# Nanobody recognition of an Asgard glutaredoxin

The target was a glutaredoxin from the Asgard group.

Target sequence: MHEDIVNFLEENGKASGHTIKVYALSTCGFCKRALQFLRDNTITFKFVYVDLLHPEIKDKVKNDLVKKYRERLAFPFIVLDEDKENQRVIVGFLQDEFEEILKKV

Starting nanobody (numbered sequentially along the chain): QVQLQESGGGLVQPGGSLRLSCAASGSVSDIYGSGWYRQPPGKQREWVATIYSGGRTNYADSVKGRFAISRDNAKNTVYLQMNDLKPEDTAVYYCNARLSDDVSWGQGTQVTVSS

Structure prediction before any mutation:
Amino acid sequence: MHEDIVNFLEENGKASGHTIKVYALSTCGFCKRALQFLRDNTITFKFVYVDLLHPEIKDKVKNDLVKKYRERLAFPFIVLDEDKENQRVIVGFLQDEFEEILKKV
Amino acid sequence: QVQLQESGGGLVQPGGSLRLSCAASGSVSDIYGSGWYRQPPGKQREWVATIYSGGRTNYADSVKGRFAISRDNAKNTVYLQMNDLKPEDTAVYYCNARLSDDVSWGQGTQVTVSS
């Protein structure tokens, strides 16, 4: 979702066998911790700073996330294996939960 | 600020069931997710389950199919229904609540599964 209107930044690392998409805010502490965890573990992921998008794109992205996933929008908003049977959503960052879910992903 | 109070722990035989409760007070409208964690004797705290405000849930593999997390918004209470309990489920169980860049934790409730 959104690859046609958003230039996701890709960080290449080890192939985890899964896709990881992070919607973040550039000023968010939990977002910084989540991205740093992925980098420290050399995990391939892509991300976008939603707060740095053009206002019309930002609003569309926010509305589309809420519509598709039906969760209160909070950051980081993390989608694992988007549109696959094993898709997972993680909202916010607590390292223990994130580590355990990524072992399965 | 959010305050959390766990209850419902106790002693149970293997194969039995318990229902834990996590009652929230304070700025409860700011909570976007809640979870259960446990600390077995002599081990690190480990994640058990999460429920988000929209109802989506995630479970650790070790409890999937046996435990169910749920929420009653009218009571601002999150539950953990624990079925088919095993000695390995013995731990202090903690709930938490996620706010923007902060996490509130309860004080814990002991669950002991003993034959």

All structures and binding outcomes were computational predictions, and none was measured.

## CDR2 and the target's Glu71 loop

The first variant combined T50E and D101Y, and ranked far worse than the starting nanobody. No reliable pose emerged. Binder Thr50 had hydrogen-bonded to target Glu97, which a glutamate would probably repel, and binder Asp101 had bonded to the backbone of target Gly29 and Phe30.

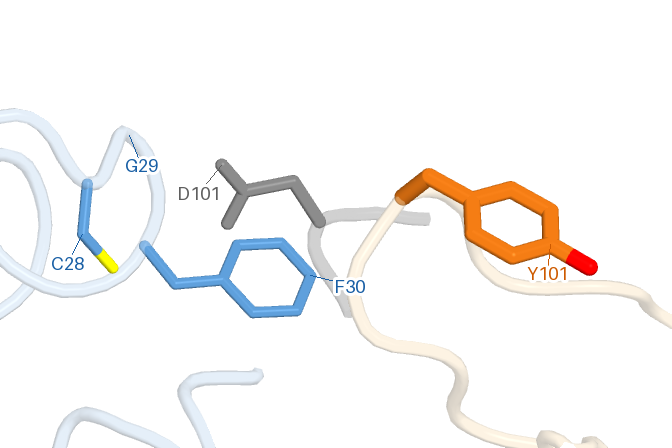
D101Y is overlaid on the earlier pose near target Cys28, Gly29 and Phe30, with the old side chain gray, the new one orange and the target blue. Dashes in these pictures mark polar contacts in a single prediction; the text counts only contacts that most of the models share.

Y52R, G54L, G55S and L99D together gave a large predicted loss. The complex could not be modelled with confidence. Among the possible causes, arginine removed the binder's Tyr52 ring from target Glu71, Ile90 and Val91.

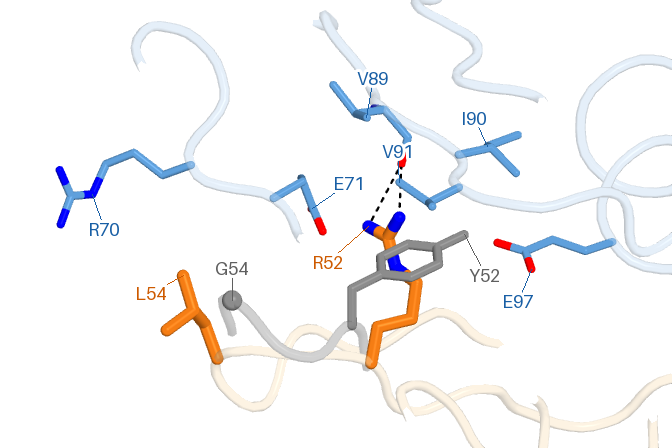
Y52R and G54L are shown with target Glu71, Ile90, Val91 and Glu97.

With S53A and G54L, computed binding went up. Binder Ser53 had only grazed the target, whereas Ala53 made a backbone hydrogen bond to target Glu71 and packed against Arg72. Binder Leu54 kept the glycine's backbone bond and lay along target Arg70, Glu71 and Arg72. This variant became the parent sequence, the running best on which further substitutions were made.

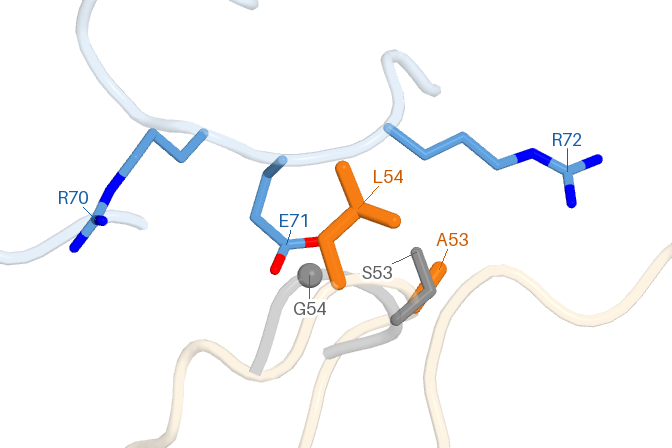
G54L and S53A are shown with target Arg70, Glu71 and Arg72.

Adding Y52F and A53R left the ranking about the same, and the parent sequence stayed. Binder Phe52 kept the ring's packing but lost the hydroxyl's bonds to target Val91 and Glu97. Binder Arg53 retained the alanine's contacts while bringing a like charge close to target Arg72.

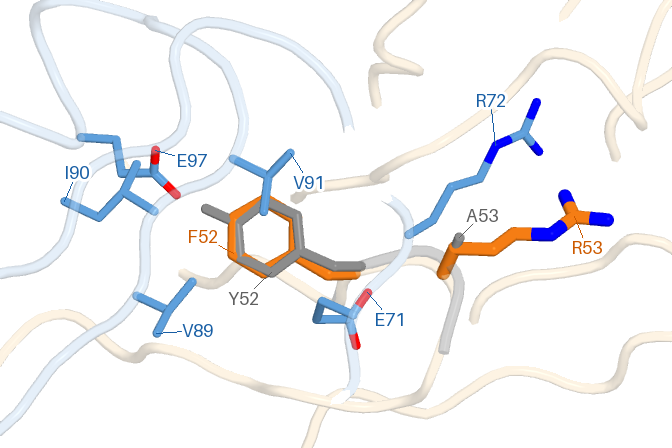
Y52F and A53R are shown with target Glu71, Arg72, Ile90, Val91 and Glu97.

## The target's Arg88–Val91 strand and its flanks

The predicted effect of L54A with R98K was strongly negative, and the pose was uncertain. Alanine shortened binder residue 54. In CDR3, Arg98 had bonded to the backbone of target Val91, packed on Leu94 and formed a salt bridge with Glu97. Lysine kept the charge but probably could not reach several partners as the broad guanidinium group did.

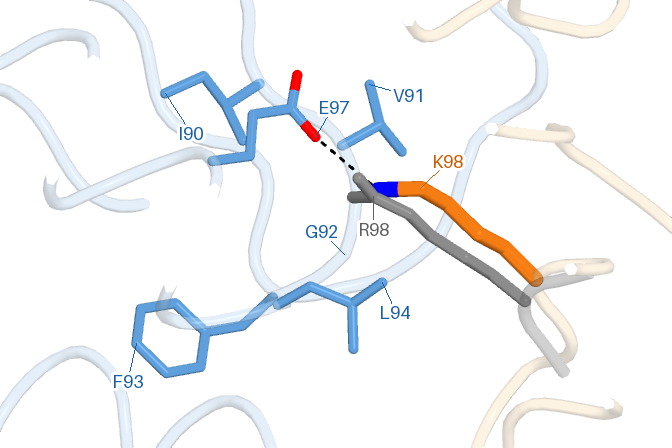
R98K is shown with target Val91, Leu94 and Glu97.

A variant carrying Y52F, R56K, N58M and S100A ranked better. Binder Met58 traded the asparagine's hydrogen bond to target Val89 for packing on Arg88, Ile90, Glu97 and Ile101, plausibly suiting a flexible nonpolar chain to the two isoleucines. In the binder, Phe52 kept its packing, Lys56 held target Glu71 but released Tyr69 and Val89, and Ala100 stayed peripheral. All four entered the parent sequence, with their separate contributions unresolved.

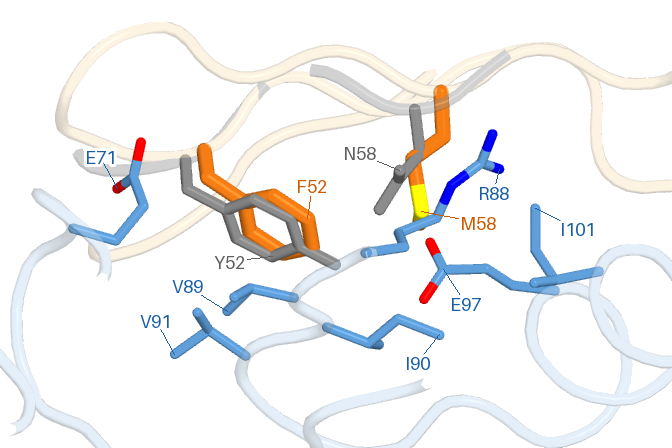
Y52F and N58M are shown with target Glu71, Arg88, Ile90, Val91 and Ile101.

Computed binding fell sharply with F52L and R98S. No credible pose was found. Leucine removed the binder's ring from target Ile90 and Val91, and serine was presumably too short to span Val91 and Glu97 as the binder's arginine had.

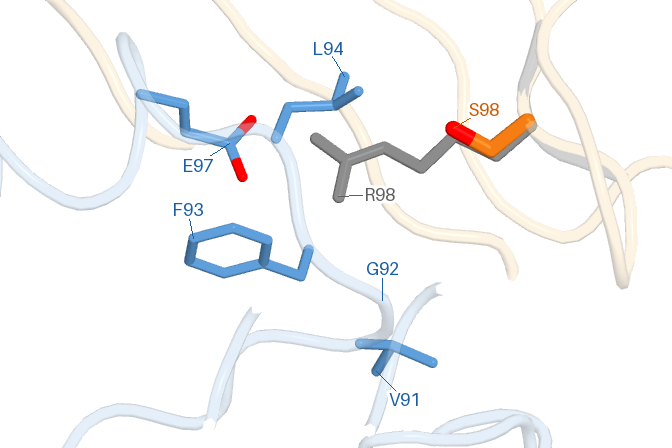
R98S is overlaid on the earlier pose near target Val91, Leu94 and Glu97.

L54D with K56S also ranked far worse. Both binder positions had held target Glu71, but the pose shifted, leaving Asp54 without a steady partner and Ser56 just brushing target Arg88. Exchanging a nearby positive charge for a negative one may have disfavored the approach to Glu71.

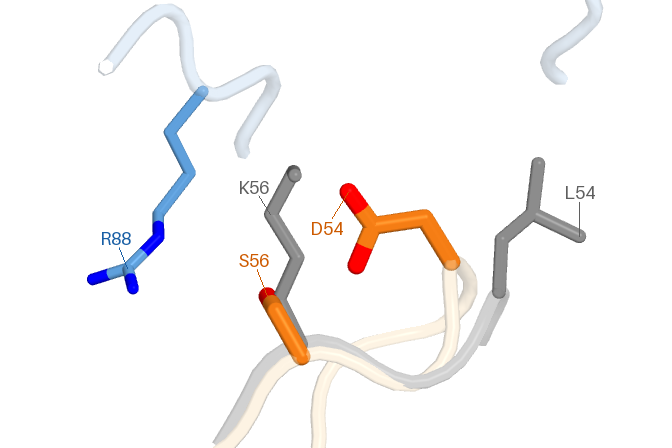
K56S and L54D are shown with target Arg88, with the old binder overlaid on the new pose.

D30K and M58D brought a predicted loss. Binder Asp58 formed salt bridges with target Arg88 and Lys104, but it gave up the methionine's packing on Ile90, and binder Asp61 lost its own bridge to Lys104. The new ion pairs seemed a poor trade for nonpolar cover. In CDR1, Lys30 lost the aspartate's slight contact with target Arg72.

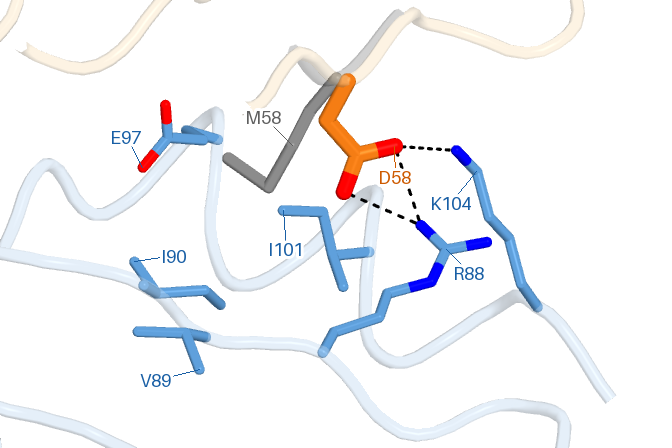
M58D is shown with target Arg88, Ile90, Ile101 and Lys104.

## The aromatic contacts and the CDR2 turn

For I31D, T50N, G55N and D101W, the predicted effect was strongly negative. The altered binder positions had supplied hydrogen bonds to target Arg72, Glu97 and Glu71, and a glancing contact with Phe30, respectively. Without a dependable pose, the cause could not be narrowed down.

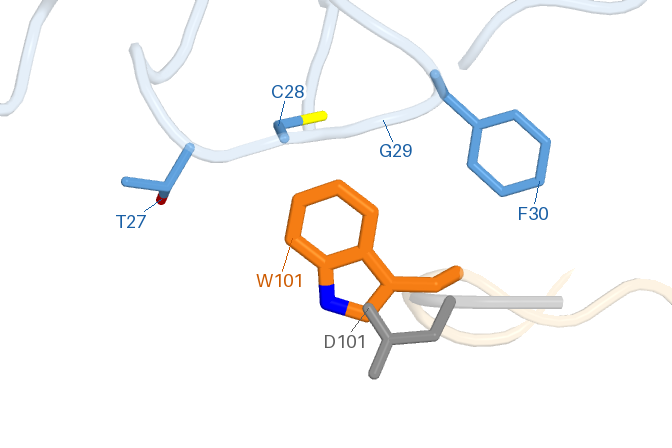
D101W is overlaid on the earlier pose near target Cys28, Gly29 and Phe30.

Y32W paired with F52Y sent computed binding far down. Binder Trp32 kept the tyrosine's packing on target Ala74, Val91 and Gly92 and added Arg72. Binder Tyr52 regained its bond to target Val91 but left Ile90, and binder Ala53 and Gly55 lost their bonds to target Glu71. Since earlier parent sequences had accommodated Tyr52, the bulky tryptophan may have displaced CDR2.

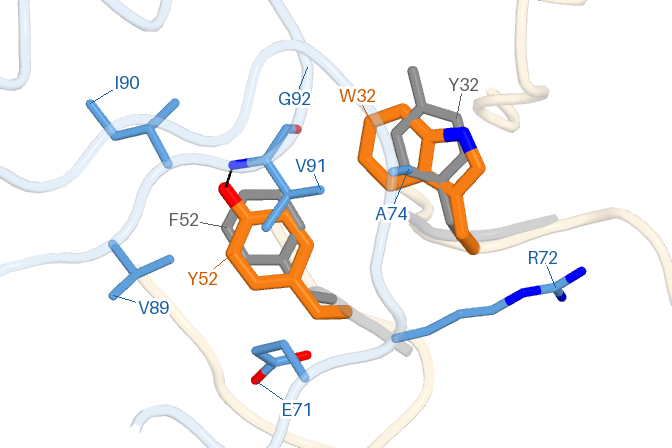
Y32W and F52Y are shown with target Glu71, Arg72, Ala74, Val91 and Gly92.

A large predicted loss followed F52H, G55S, D101L and D102N. Binder His52 kept the ring's packing and added a hydrogen bond to target Glu71, yet binder residues 53 to 56 all lost their backbone bonds to that glutamate. The turn may have needed a backbone conformation accessible mainly to glycine at position 55. The two CDR3 positions still only skimmed target Phe30.

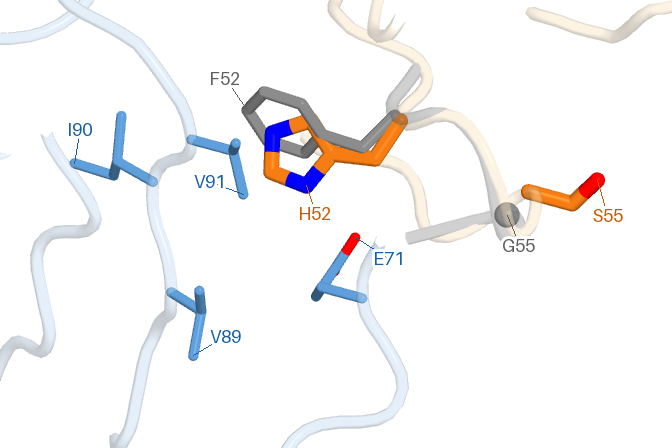
F52H and G55S are shown with target Glu71, Ile90 and Val91.

The F52L and L54V variant ranked far below the parent sequence, and its pose was unresolved. Both side chains stayed nonpolar but shrank, one facing target Ile90 and Val91, the other Arg70 and Glu71. Hydrophobicity alone apparently did not suffice.

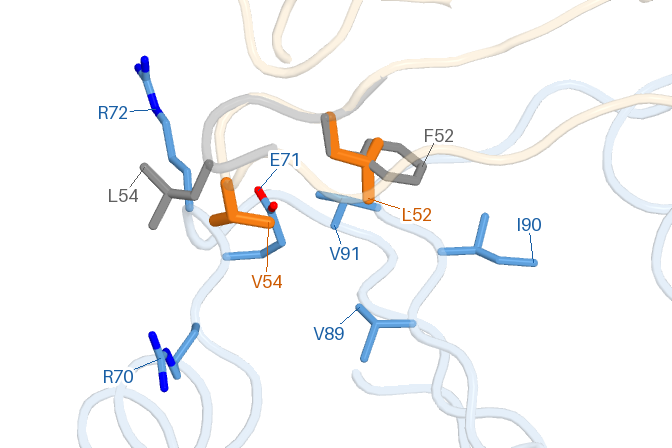
F52L and L54V are overlaid on the earlier pose near target Arg70, Glu71, Ile90 and Val91.

## CDR2 and CDR3 in combination

With K56N and R98Q, computed binding dropped steeply. No convincing complex was predicted. The amides could still donate hydrogen bonds, but the binder had lost two positive charges, one beside target Glu71 and one paired with Glu97.

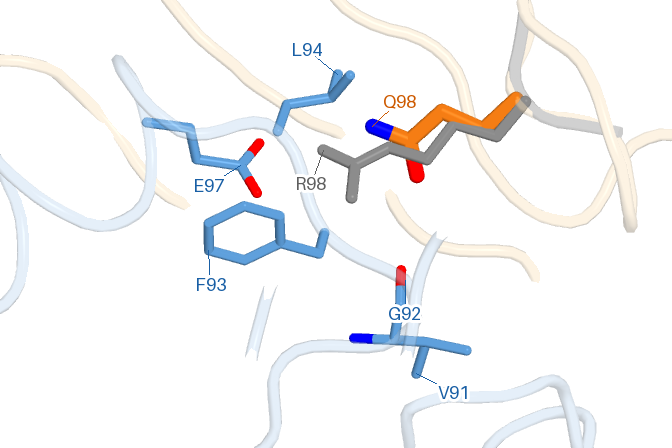
R98Q is overlaid on the earlier pose near target Val91, Leu94 and Glu97.

V28I, D30N, L54D and D102G had a strongly negative predicted effect, again without a trustworthy pose. Of these binder residues only Leu54 had made substantial contact, so placing aspartate beside target Glu71 was the likeliest cause.

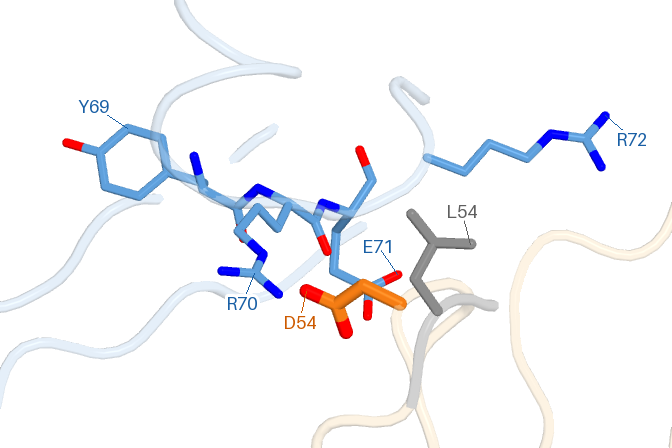
L54D is overlaid on the earlier pose near target Arg70, Glu71 and Arg72.

Combining F52L with V103F produced a large predicted loss. Binder Phe103 added target Leu94 to the valine's contact with Phe30. However, binder Leu52 and Met58 both lost touch with target Ile90, and binder Gly55 lost its bond to target Glu71. The ring at position 52 had probably helped seat the whole loop.

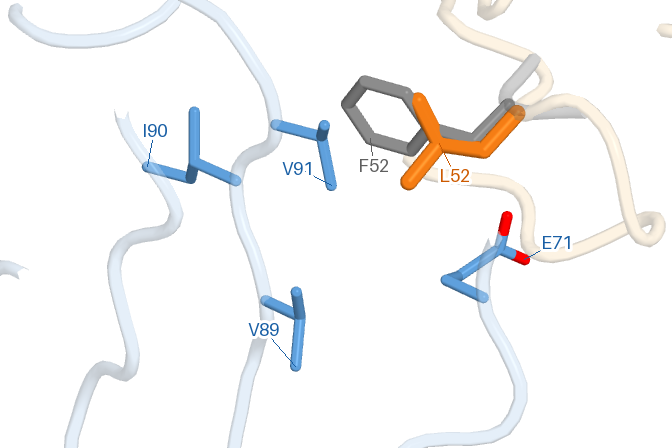
F52L is shown with target Glu71, Ile90 and Val91.

A53F with R98D ranked far worse, and no pose could be assigned with confidence. Phenylalanine added bulk against target Arg72, while aspartate reversed the binder's charge opposite target Glu97, probably turning a salt bridge into repulsion.

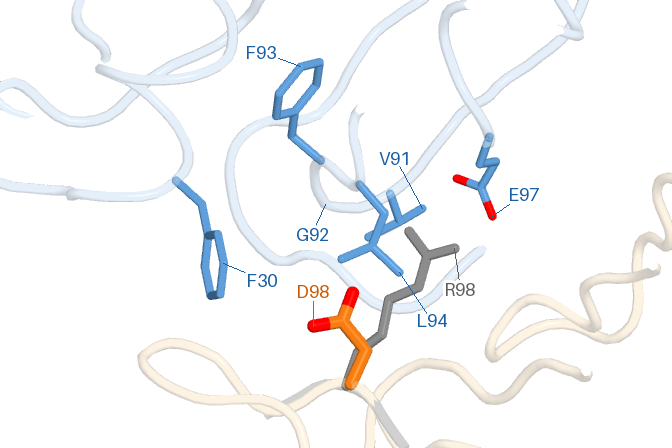
R98D is overlaid on the earlier pose near target Val91, Leu94 and Glu97.

L54G and L99I gave a predicted gain and were carried into the parent sequence. The restored binder Gly54 kept its backbone bond to target Glu71, so the leucine's packing had apparently been dispensable. Binder Ile99 made no steady contact, where leucine had grazed target Phe30. Elsewhere, binder Asp30 gained a salt bridge with target Arg72, and binder Lys56 and Asp101 reached target Val89 and Cys28, respectively, so the benefit may have been indirect.

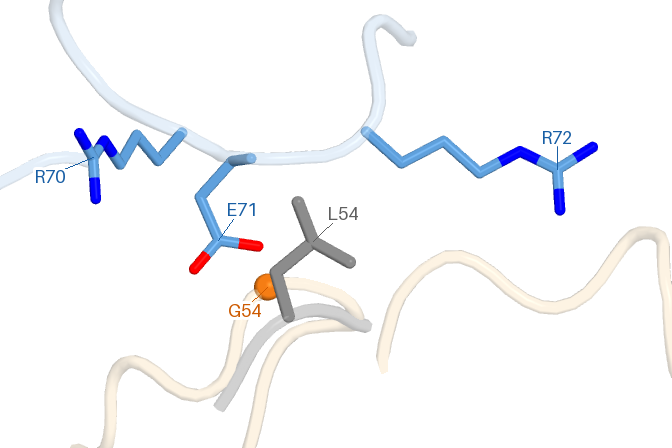
L54G is shown with target Arg70, Glu71 and Arg72.

Computed binding went down with F52Q, K56S, M58N and D102G. Binder Gln52 hydrogen-bonded to the backbone of target Val89 and Val91, binder Ser56 to target Glu71, and binder Asn58 to target Arg88, while binder Gly102 remained marginal. Neither position 52 nor 58 still covered target Ile90, and the new polar contacts apparently did not compensate.

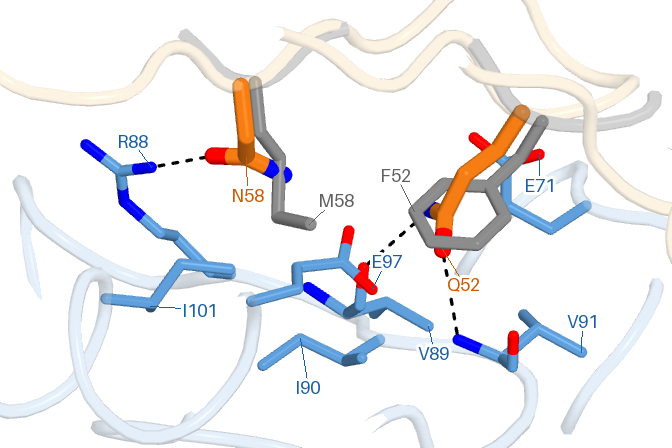
F52Q and M58N are shown with target Glu71, Arg88, Val89, Ile90 and Val91.

## The interface as a whole

The best design was the parent sequence established by L54G and L99I. It ranked far better than the start, had a confidently predicted interface, and differed by Y52F, S53A, R56K, N58M, L99I and S100A.

Final sequence: QVQLQESGGGLVQPGGSLRLSCAASGSVSDIYGSGWYRQPPGKQREWVATIFAGGKTMYADSVKGRFAISRDNAKNTVYLQMNDLKPEDTAVYYCNARIADDVSWGQGTQVTVSS

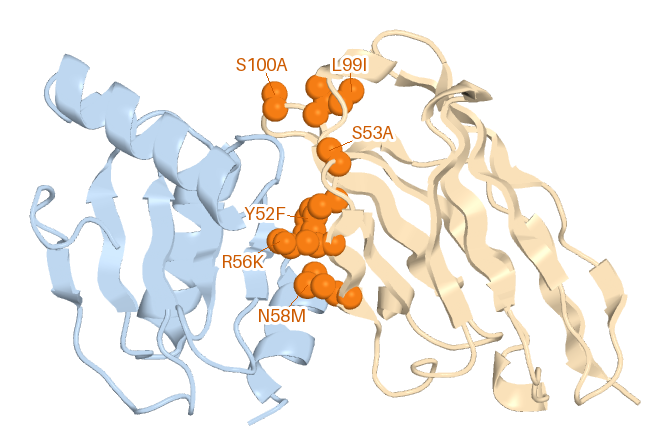
The final complex is shown with the target pale blue, the binder pale orange and the side chains that differ from the start as orange spheres.

The predictions favored nonpolar cover over target Ile90, Val91 and Ile101, supplied by an aromatic ring at binder position 52 and methionine at 58, with binder Tyr32 and Trp47 on either side. They favored a compact CDR2 turn, Ala53–Gly54–Gly55, presenting its backbone to target Glu71, followed by a long basic residue at 56. Binder Arg98 tied together target Val91, Leu94 and Glu97, with binder Thr50 also bonding to Glu97, and every variant that replaced this arginine lacked a reliable pose.

Because substitutions always came in groups, what to avoid remained an inference. The predictions disfavored acidic side chains facing target Glu71 or Glu97, any side chain at binder position 55, tryptophan at 32, leucine at 52, and polar contacts gained at the cost of packing on target Ile90.